# Binding a helical face that mixes greasy and acidic side chains

## The site and the starting nanobody

Hydrophobic and acidic side chains sit close together on this helical surface. A binder needs nonpolar side chains to cover the greasy patches, positive charge near the acids, and hydrogen bonds where the surface turns polar. A residue that serves one of these needs can easily neglect its neighbour.

The target is a DUF1801 domain-containing protein from the Bacteroidota/Chlorobiota group, and the binder is a nanobody, a single antibody domain that makes contact through three loops, CDR1, CDR2 and CDR3. Its residues are numbered sequentially along the chain shown.

Target sequence: MTILDQYLKTIPASHHELVQFLDSVITGAAPMLTSSLKWSNLTYGASKNACAIVTHKNHVNLQFFQGAHLNDPQSLLMGTGKDMRHIKYASVDEIDAEYVAILLHQAISR

Starting nanobody: QVQLVESGGGLVQVGGSLRLSCVVSGSVFRMPIMGWYRQAPGKRREMVADIFRSGRAFYAGSVKGRFTISRDNAKKTSYLQMNNVKPEDTGVYYCRLVDFPHYWGQGTQVTVSS

This is the structural model for those sequences.
Amino acid sequence: MTILDQYLKTIPASHHELVQFLDSVITGAAPMLTSSLKWSNLTYGASKNACAIVTHKNHVNLQFFQGAHLNDPQSLLMGTGKDMRHIKYASVDEIDAEYVAILLHQAISR
Amino acid sequence: QVQLVESGGGLVQVGGSLRLSCVVSGSVFRMPIMGWYRQAPGKRREMVADIFRSGRAFYAGSVKGRFTISRDNAKKTSYLQMNNVKPEDTGVYYCRLVDFPHYWGQGTQVTVSS
Repeated sequence: MTILDQYLKTIPASHHELVQFLDSVITGAAPMLTSSLKWSNLTYGASKNACAIVTHKNHVNLQFFQGAHLNDPQSLLMGTGKDMRHIKYASVDEIDAEYVAILLHQAISR
Repeated sequence: QVQLVESGGGLVQVGGSLRLSCVVSGSVFRMPIMGWYRQAPGKRREMVADIFRSGRAFYAGSVKGRFTISRDNAKKTSYLQMNNVKPEDTGVYYCRLVDFPHYWGQGTQVTVSS
């Protein structure tokens, strides 16, 4: 049973397709990252945490731990914390895989 | 059900060129990323190039400027144009599709000879 399979058991089935596709994009674009469950979130990292999938009742966030420091020309990153930012998704159709990869590569290089 | 079929591999002289193709058949979801990896004898499989549906590409440093990846979305096909090949480019080249799930081809041998 993969870490993704374990995480899916903890979230509503209505979000499974979105989460599965987002995981596929993250692992495909950044294969050096490993996944784990941290704070009940699907967290991806190498030497440091890079991003996490955070599931809410009606949406899914892709969280970047150093999101405030990423170049975000489309202004998709949201949040008010010191460092952490997120992109909010309501459906799988909203996932821009290329933009996710661009942000993710920046996050990894920090 | 989804199959990735590579073609175009073979023997090529140092400094020469070779074009690899990968055709995806079967029912796919989004095909956001297509790519090429390679594995030399005794080495780990390494990324060569990735390409998004937009045509934006990323390359390993060792091939940047020499290799060009492209894709034809209507034909569900990716291409790897290998120019100015070197002995270290020898290996098995694998087509990859990042979708749900990830898919790999069986590989095609490229051998660079002097």

Every structure and every verdict here is a prediction model's reading of the interface, not a laboratory measurement.

In the starting model, CDR1 lies over the target's Phe21, Val92 and Ala97, with binder Arg30 forming a salt bridge to target Asp93. CDR2 runs along Glu98, Ala101 and Ile102. CDR3 covers Gln20, Ser24, Thr27 and Gly28. Each mutant is compared with the parent, the best design so far, and replaces it only if it is predicted to be better.

## CDR1 over Phe21, Val92 and Asp93

Mutant R30G swaps a CDR1 arginine for glycine, and it is predicted to diminish binding strongly. In the parent, Arg30 packs on target Phe21 and pairs with the acidic Asp93. Glycine has no side chain to do either, which probably explains the loss. The model no longer places the interface with confidence, and the parent stays.

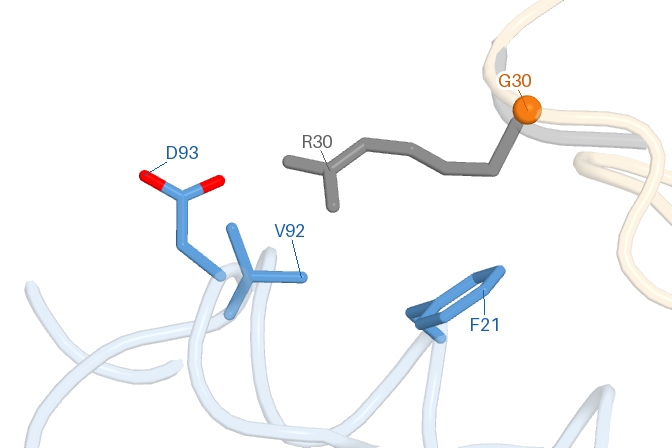
R30G, with the old side chain in gray, the new residue in orange and the target's Phe21, Val92 and Asp93 in blue, laid onto the earlier design's pose. These views use one predicted model apiece and draw its polar contacts as dashes; the text follows the consensus of the predictions, so the two can differ.

Mutant F29I changes the neighbouring CDR1 residue and is predicted to be deleterious, though less severely. The parent's Phe29 packs on target Phe21 and Val92, whereas Ile29 keeps no lasting contact with the target. Isoleucine is just as greasy, so the likely shortfall is its smaller size and missing aromatic ring. The parent is unchanged.

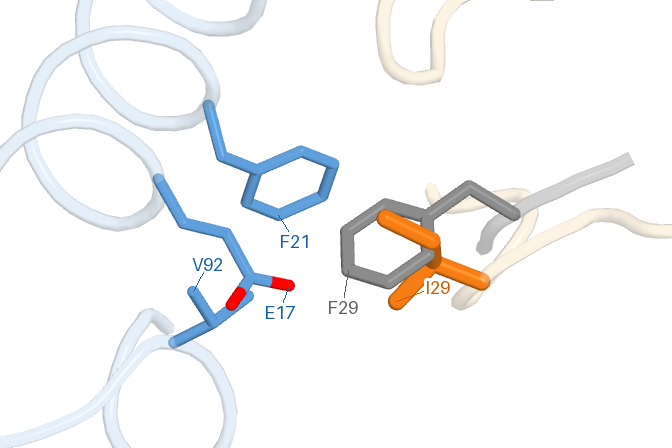
F29I beside the target's Glu17, Phe21 and Val92.

## Around the three loops

Mutant F29S/F58N/H102K touches all three loops, and by the score it is far inferior to the parent. Phe29 has its greasy contacts, Phe58 in CDR2 only grazes target His105, and His102 in CDR3 hydrogen-bonds to Ser24 and packs on Ser24 and Thr27. The mutant has no reliable pose, so its new contacts cannot be read. Putting small, polar serine where phenylalanine met a greasy patch is a plausible part of the trouble, but the three mutations cannot be separated.

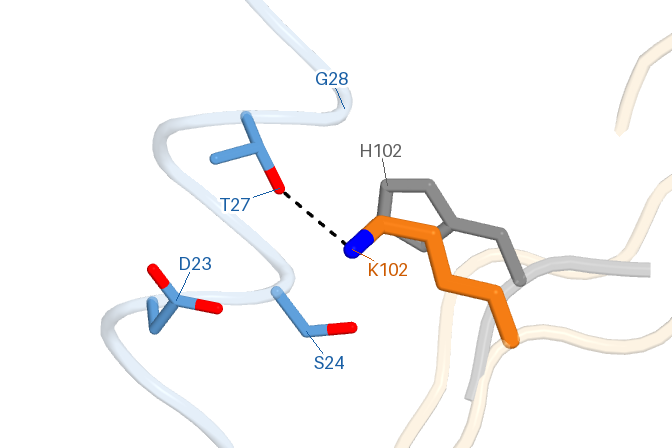
H102K beside the target's Asp23, Ser24, Thr27 and Gly28.

With F29Y/D99M, an aromatic ring remains at position 29 while CDR3 trades an acid for methionine. Binding is again predicted to drop sharply. Phe29 packs on target Phe21 and Val92 in the parent, and Asp99 offers a hydrogen bond from its backbone to Ser24. Tyrosine's added hydroxyl may sit poorly against the greasy pair, but with no dependable pose and two mutations, this is only a possibility.

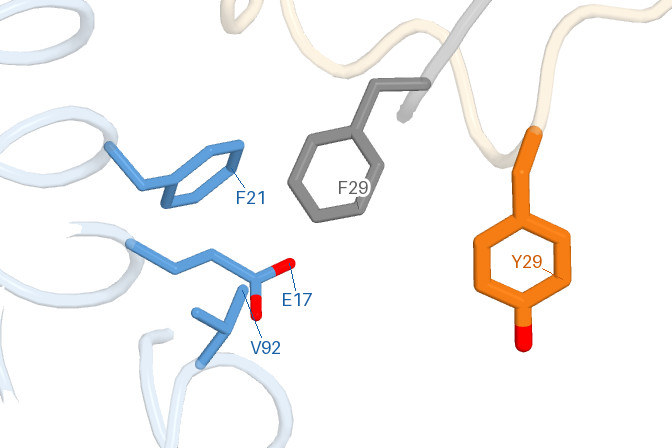
F29Y beside the target's Glu17, Phe21 and Val92.

Mutant R30W returns to position 30 alone, and is predicted to be strongly deleterious. Tryptophan could in principle cover target Phe21, but it has no positive charge to pair with Asp93. That missing charge is the likeliest reason, although the uncertain pose prevents a direct check. Arg30 remains in the parent.

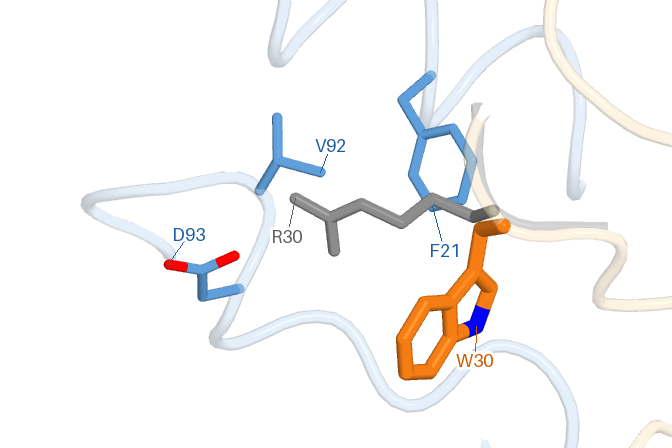
R30W beside the target's Phe21, Val92 and Asp93.

Mutant F29S/R56Y/H102K combines two mutations seen before with a tyrosine in CDR2, and it scores far below the parent. Arg56 packs on target Glu98 and Ile102 in the parent, while Phe29 and His102 hold the contacts already described. The model finds no trustworthy arrangement for the replacements. Serine's poor match to a greasy patch may contribute again, but this result says little about Tyr56 itself.

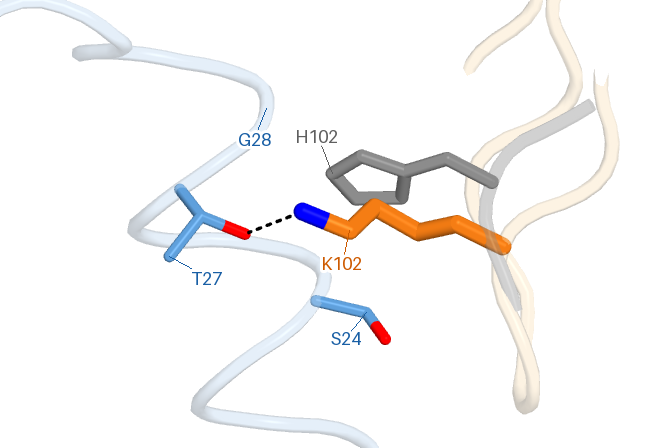
H102K beside the target's Ser24, Thr27 and Gly28.

Mutant I33L/D50T/H102G is predicted to be inferior, by a plain margin rather than a large one. The binder shifts on the target. Thr50 gains a hydrogen bond to the backbone of Gly28, and the nearby Met47 and Phe58 find new packing. Against that, Gly102 loses the histidine's contacts with Ser24 and Thr27, Phe29 and Arg30 no longer pack on Phe21, and Leu33 makes only glancing contact. The gains seem not to repay the losses, though no single mutation can be blamed.

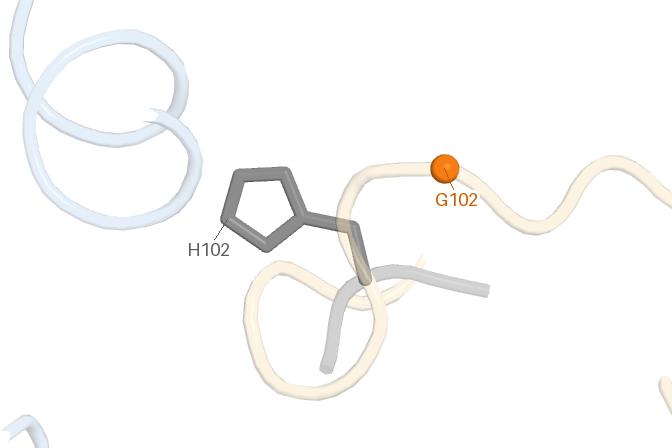
H102G, with the old binder laid onto the new pose and no target residue close enough to be drawn.

Mutant R30K/P32Y/F58Y keeps a positive charge at position 30 and adds two tyrosines, and a large loss of binding is predicted. In the parent, Pro32 packs on target Phe21 and Ala97 beside Arg30. The bulkier Tyr32 may crowd that spot, but without a confident pose neither this nor the effect of lysine can be confirmed. The parent is still the starting nanobody.

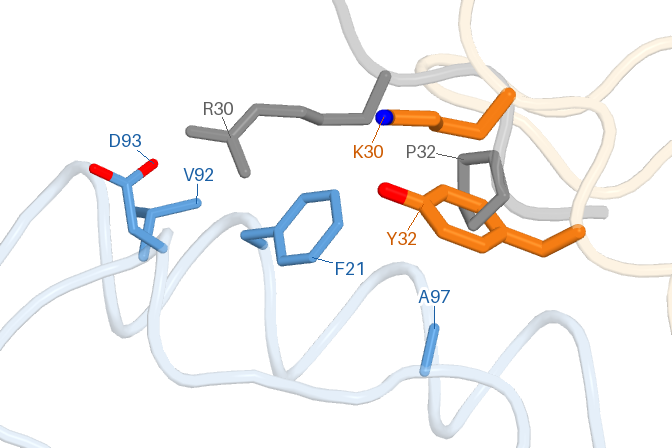
P32Y and R30K beside the target's Phe21, Val92, Asp93 and Ala97.

## The end of CDR3 over Gln20 and Phe21

Mutant F100L makes one change in CDR3, and it is predicted to boost binding by a large margin. Phe100 packs only on target Gln20, while Leu100 reaches both Gln20 and Phe21. Phe29 also gains contact with Glu17, although Pro32 lets go of Ala97. A smaller, flexible nonpolar side chain appears to suit this spot better than a rigid ring. F100L becomes the parent.

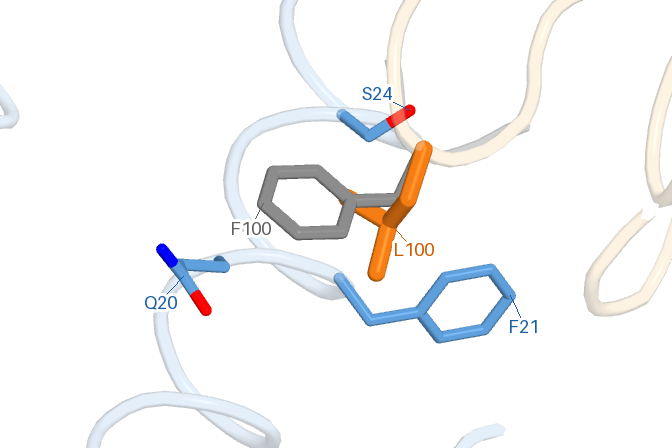
F100L beside the target's Gln20, Phe21 and Ser24.

Mutant P32N/F58L/R96L alters one residue in each loop of the new parent, and it is predicted to be strongly deleterious. Pro32 packs on target Phe21, Phe58 packs on His105, and Arg96 hydrogen-bonds to the backbone of Gly28. Leucine at 96 cannot make that hydrogen bond, which may be part of the cost. The pose is unreliable and the mutations came together, so their shares are unknown.

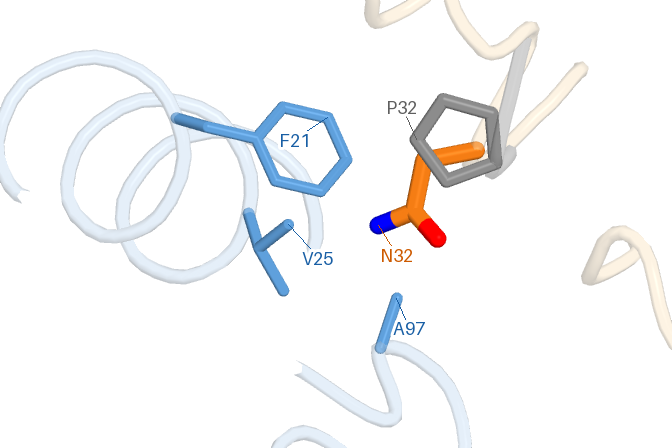
P32N beside the target's Phe21, Val25 and Ala97, laid onto the earlier design's pose.

Mutant S54V/F58Q/D99S is also far inferior by the score, this time with contacts that can be read. Ser99 keeps the backbone hydrogen bond to target Ser24. In CDR2, Val54 loses the hydrogen bond that Ser54 made to Glu98, and Gln58 only skims His105, where Phe58 packed. Nonpolar valine is a poor partner for an acid, a likely contributor, yet these modest changes do not fully explain so large a drop.

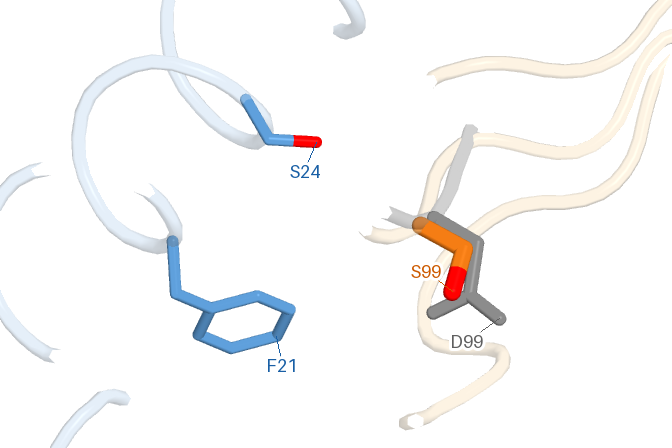
D99S beside the target's Phe21 and Ser24.

## CDR2 along Glu98, Ala101 and His105, with its neighbours

Mutant F52Y/R56Y/L100M puts two tyrosines in CDR2 and methionine in CDR3, and it is predicted to be beneficial. Tyr52 keeps the packing on target Ala97, Glu98 and Ala101. Tyr56 still packs on Glu98 and Ile102 but gives up Arg56's salt bridge to Glu98, and Met100 stays on Gln20 and Phe21. The one new contact is Pro32 on Val25, so the contacts do not clearly account for the gain, and no mutation can claim it. The triple mutant is the new parent.

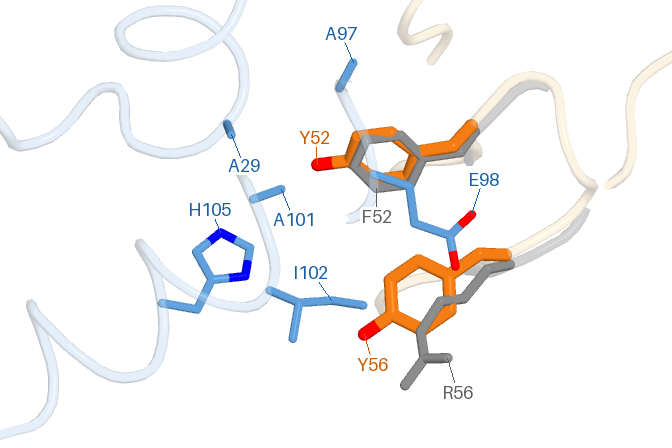
F52Y and R56Y beside the target's Ala29, Ala97, Glu98, Ala101, Ile102 and His105.

Mutant R30Y/V98L/D99N turns back to CDR1 and CDR3, and binding is predicted to fall steeply. Arg30 pairs with target Asp93, Val98 packs on Gly28, and Asp99 hydrogen-bonds through its backbone to Ser24. Tyrosine cannot replace arginine's charge beside Asp93, a probable weakness, but the lack of a settled pose hides what each change does.

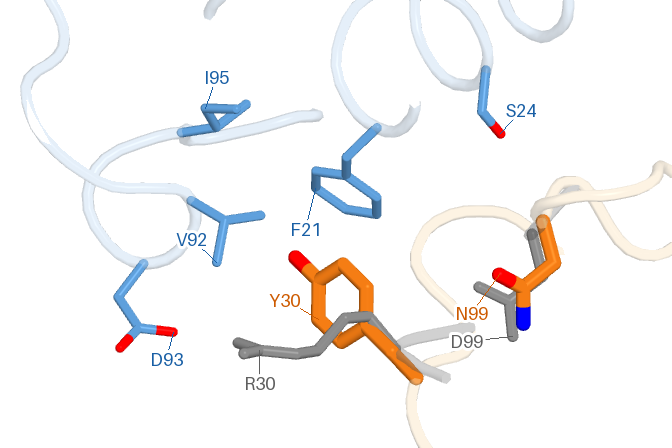
R30Y and D99N beside the target's Phe21, Ser24, Val92, Asp93 and Ile95, laid onto the earlier design's pose.

Mutant S54R/F58Y changes two CDR2 residues and is superior to the parent by the score. Ser54 makes one hydrogen bond to target Glu98. Arg54 forms a salt bridge with Asp96, packs on Glu98 and hydrogen-bonds to it through its backbone. Tyr58 keeps the packing on His105, while the unchanged Tyr56 gains contacts with Ala101 and His105, including a hydrogen bond to His105. Positive charge near two acids is a sensible reason for the gain, though F58Y may share in it. Both mutations are carried forward.

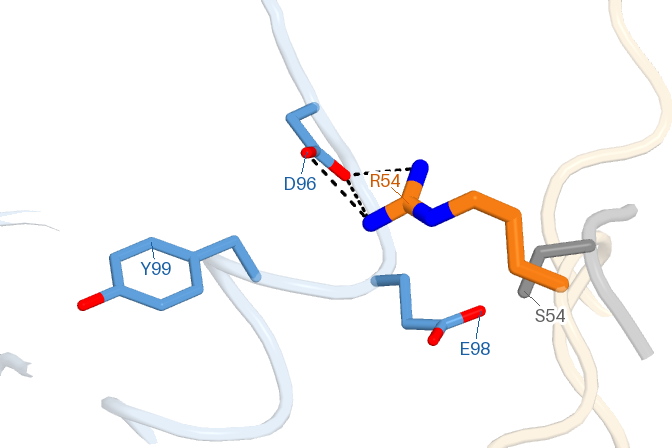
S54R beside the target's Asp96, Glu98 and Tyr99.

Mutant R30Q/R54K tests both arginines, and it is predicted to be deleterious by a plain margin. Gln30 still packs on target Phe21 but loses the salt bridge to Asp93. Lys54 keeps its salt bridge to Asp96 but drops its contacts with Glu98. Glutamine is neutral, so losing a charge pair at position 30 probably matters, and the thinner contact at 54 may add to it. The parent stands.

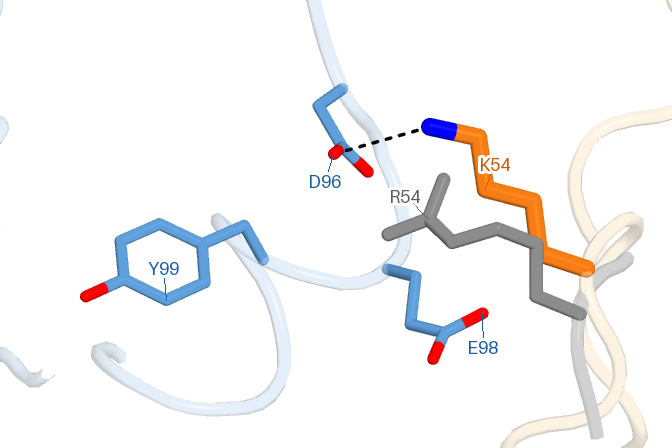
R54K beside the target's Asp96, Glu98 and Tyr99.

Mutant P32I/Y52L/G55R is predicted to diminish binding greatly. In the parent, Pro32 packs on target Phe21 and Val25, Tyr52 packs on Glu98 and Ala101, and Gly55 just brushes Glu98. Leucine lacks tyrosine's ring and hydroxyl, which may weaken the cover over Glu98 and Ala101. The model commits to no pose, so the added arginine cannot be judged separately.

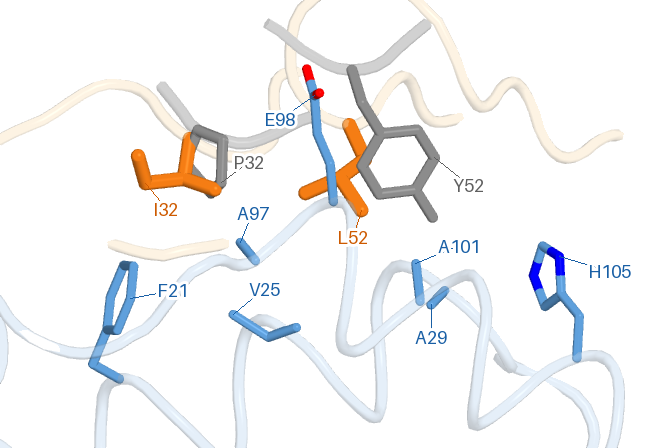
Y52L and P32I beside the target's Phe21, Val25, Ala29, Ala97, Glu98, Ala101 and His105.

## CDR3 beside Gly28 and Ser24

Mutant R96H/D99Y exchanges two CDR3 residues and is predicted to be inferior, by a plain margin. Arg96 hydrogen-bonds to the backbone of target Gly28 and packs on it, while His96 holds no stable contact. Tyr99 keeps the backbone hydrogen bond to Ser24 and adds packing on Phe21, but Phe29 loses both Phe21 and Val92, and Pro32 loses Val25. Histidine's shorter side chain may fail to reach Gly28, and the new tyrosine may compete with CDR1 for Phe21. The parent is kept.

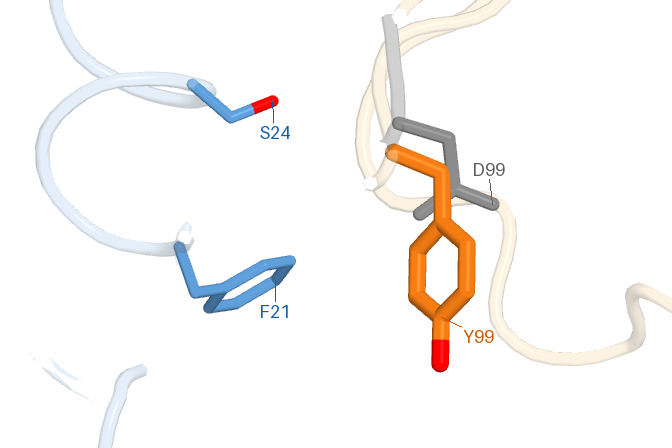
D99Y beside the target's Phe21 and Ser24.

## The final design

The overall best is therefore the S54R/F58Y mutant, which also carries F52Y, R56Y and methionine at position 100. It is predicted to bind far better than the starting nanobody, with a confidently modelled interface.

Final nanobody: QVQLVESGGGLVQVGGSLRLSCVVSGSVFRMPIMGWYRQAPGKRREMVADIYRRGYAYYAGSVKGRFTISRDNAKKTSYLQMNNVKPEDTGVYYCRLVDMPHYWGQGTQVTVSS

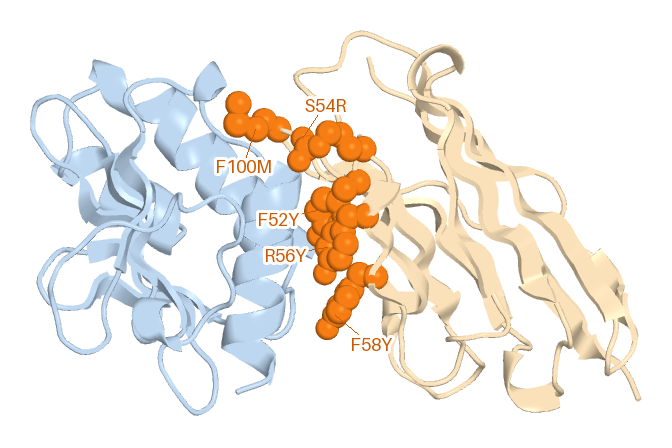
The whole final complex, with the target in pale blue, the binder in pale orange and the side chains that differ from the start as orange spheres.

## What this target wants from a binder

In CDR1, the predictions favor phenylalanine at position 29, over target Phe21 and Val92, and arginine at 30, beside Asp93. Isoleucine at 29 loses on its own, as do glycine and tryptophan at 30. Serine and tyrosine at 29, and lysine, tyrosine and glutamine at 30, lose only in company, so the case against them is weaker. Proline at 32 is best left alone, since every mutant that changes it fares far worse, always with other mutations.

In CDR2, the favored pattern is tyrosine at 52, 56 and 58, along Glu98, Ala101, Ile102 and His105, with arginine at 54 near Asp96 and Glu98. These arrived in groups, so their separate worth is open. Tyrosine at 56 and at 58 also appears in losing mutants, which suggests that the surroundings matter. At 54, valine and lysine both occur in losing combinations.

In CDR3, position 100 gives the clearest lesson: leucine alone is far better than phenylalanine over Gln20 and Phe21, and methionine is at least compatible with a further gain. Arginine at 96 and histidine at 102 supply polar contacts to Gly28 and Ser24, and the mutants that replace them all lose, though never through a single mutation. At 99, the backbone hydrogen bond to Ser24 survives serine and tyrosine, yet both mutants lose, so keeping that bond is not enough.

Overall, the predictions favor fitted nonpolar side chains over Phe21, arginine beside the acids, and tyrosines along the CDR2 edge. They advise against removing charge next to Asp93, or trading polar contacts at Gly28 and Ser24 for packing elsewhere.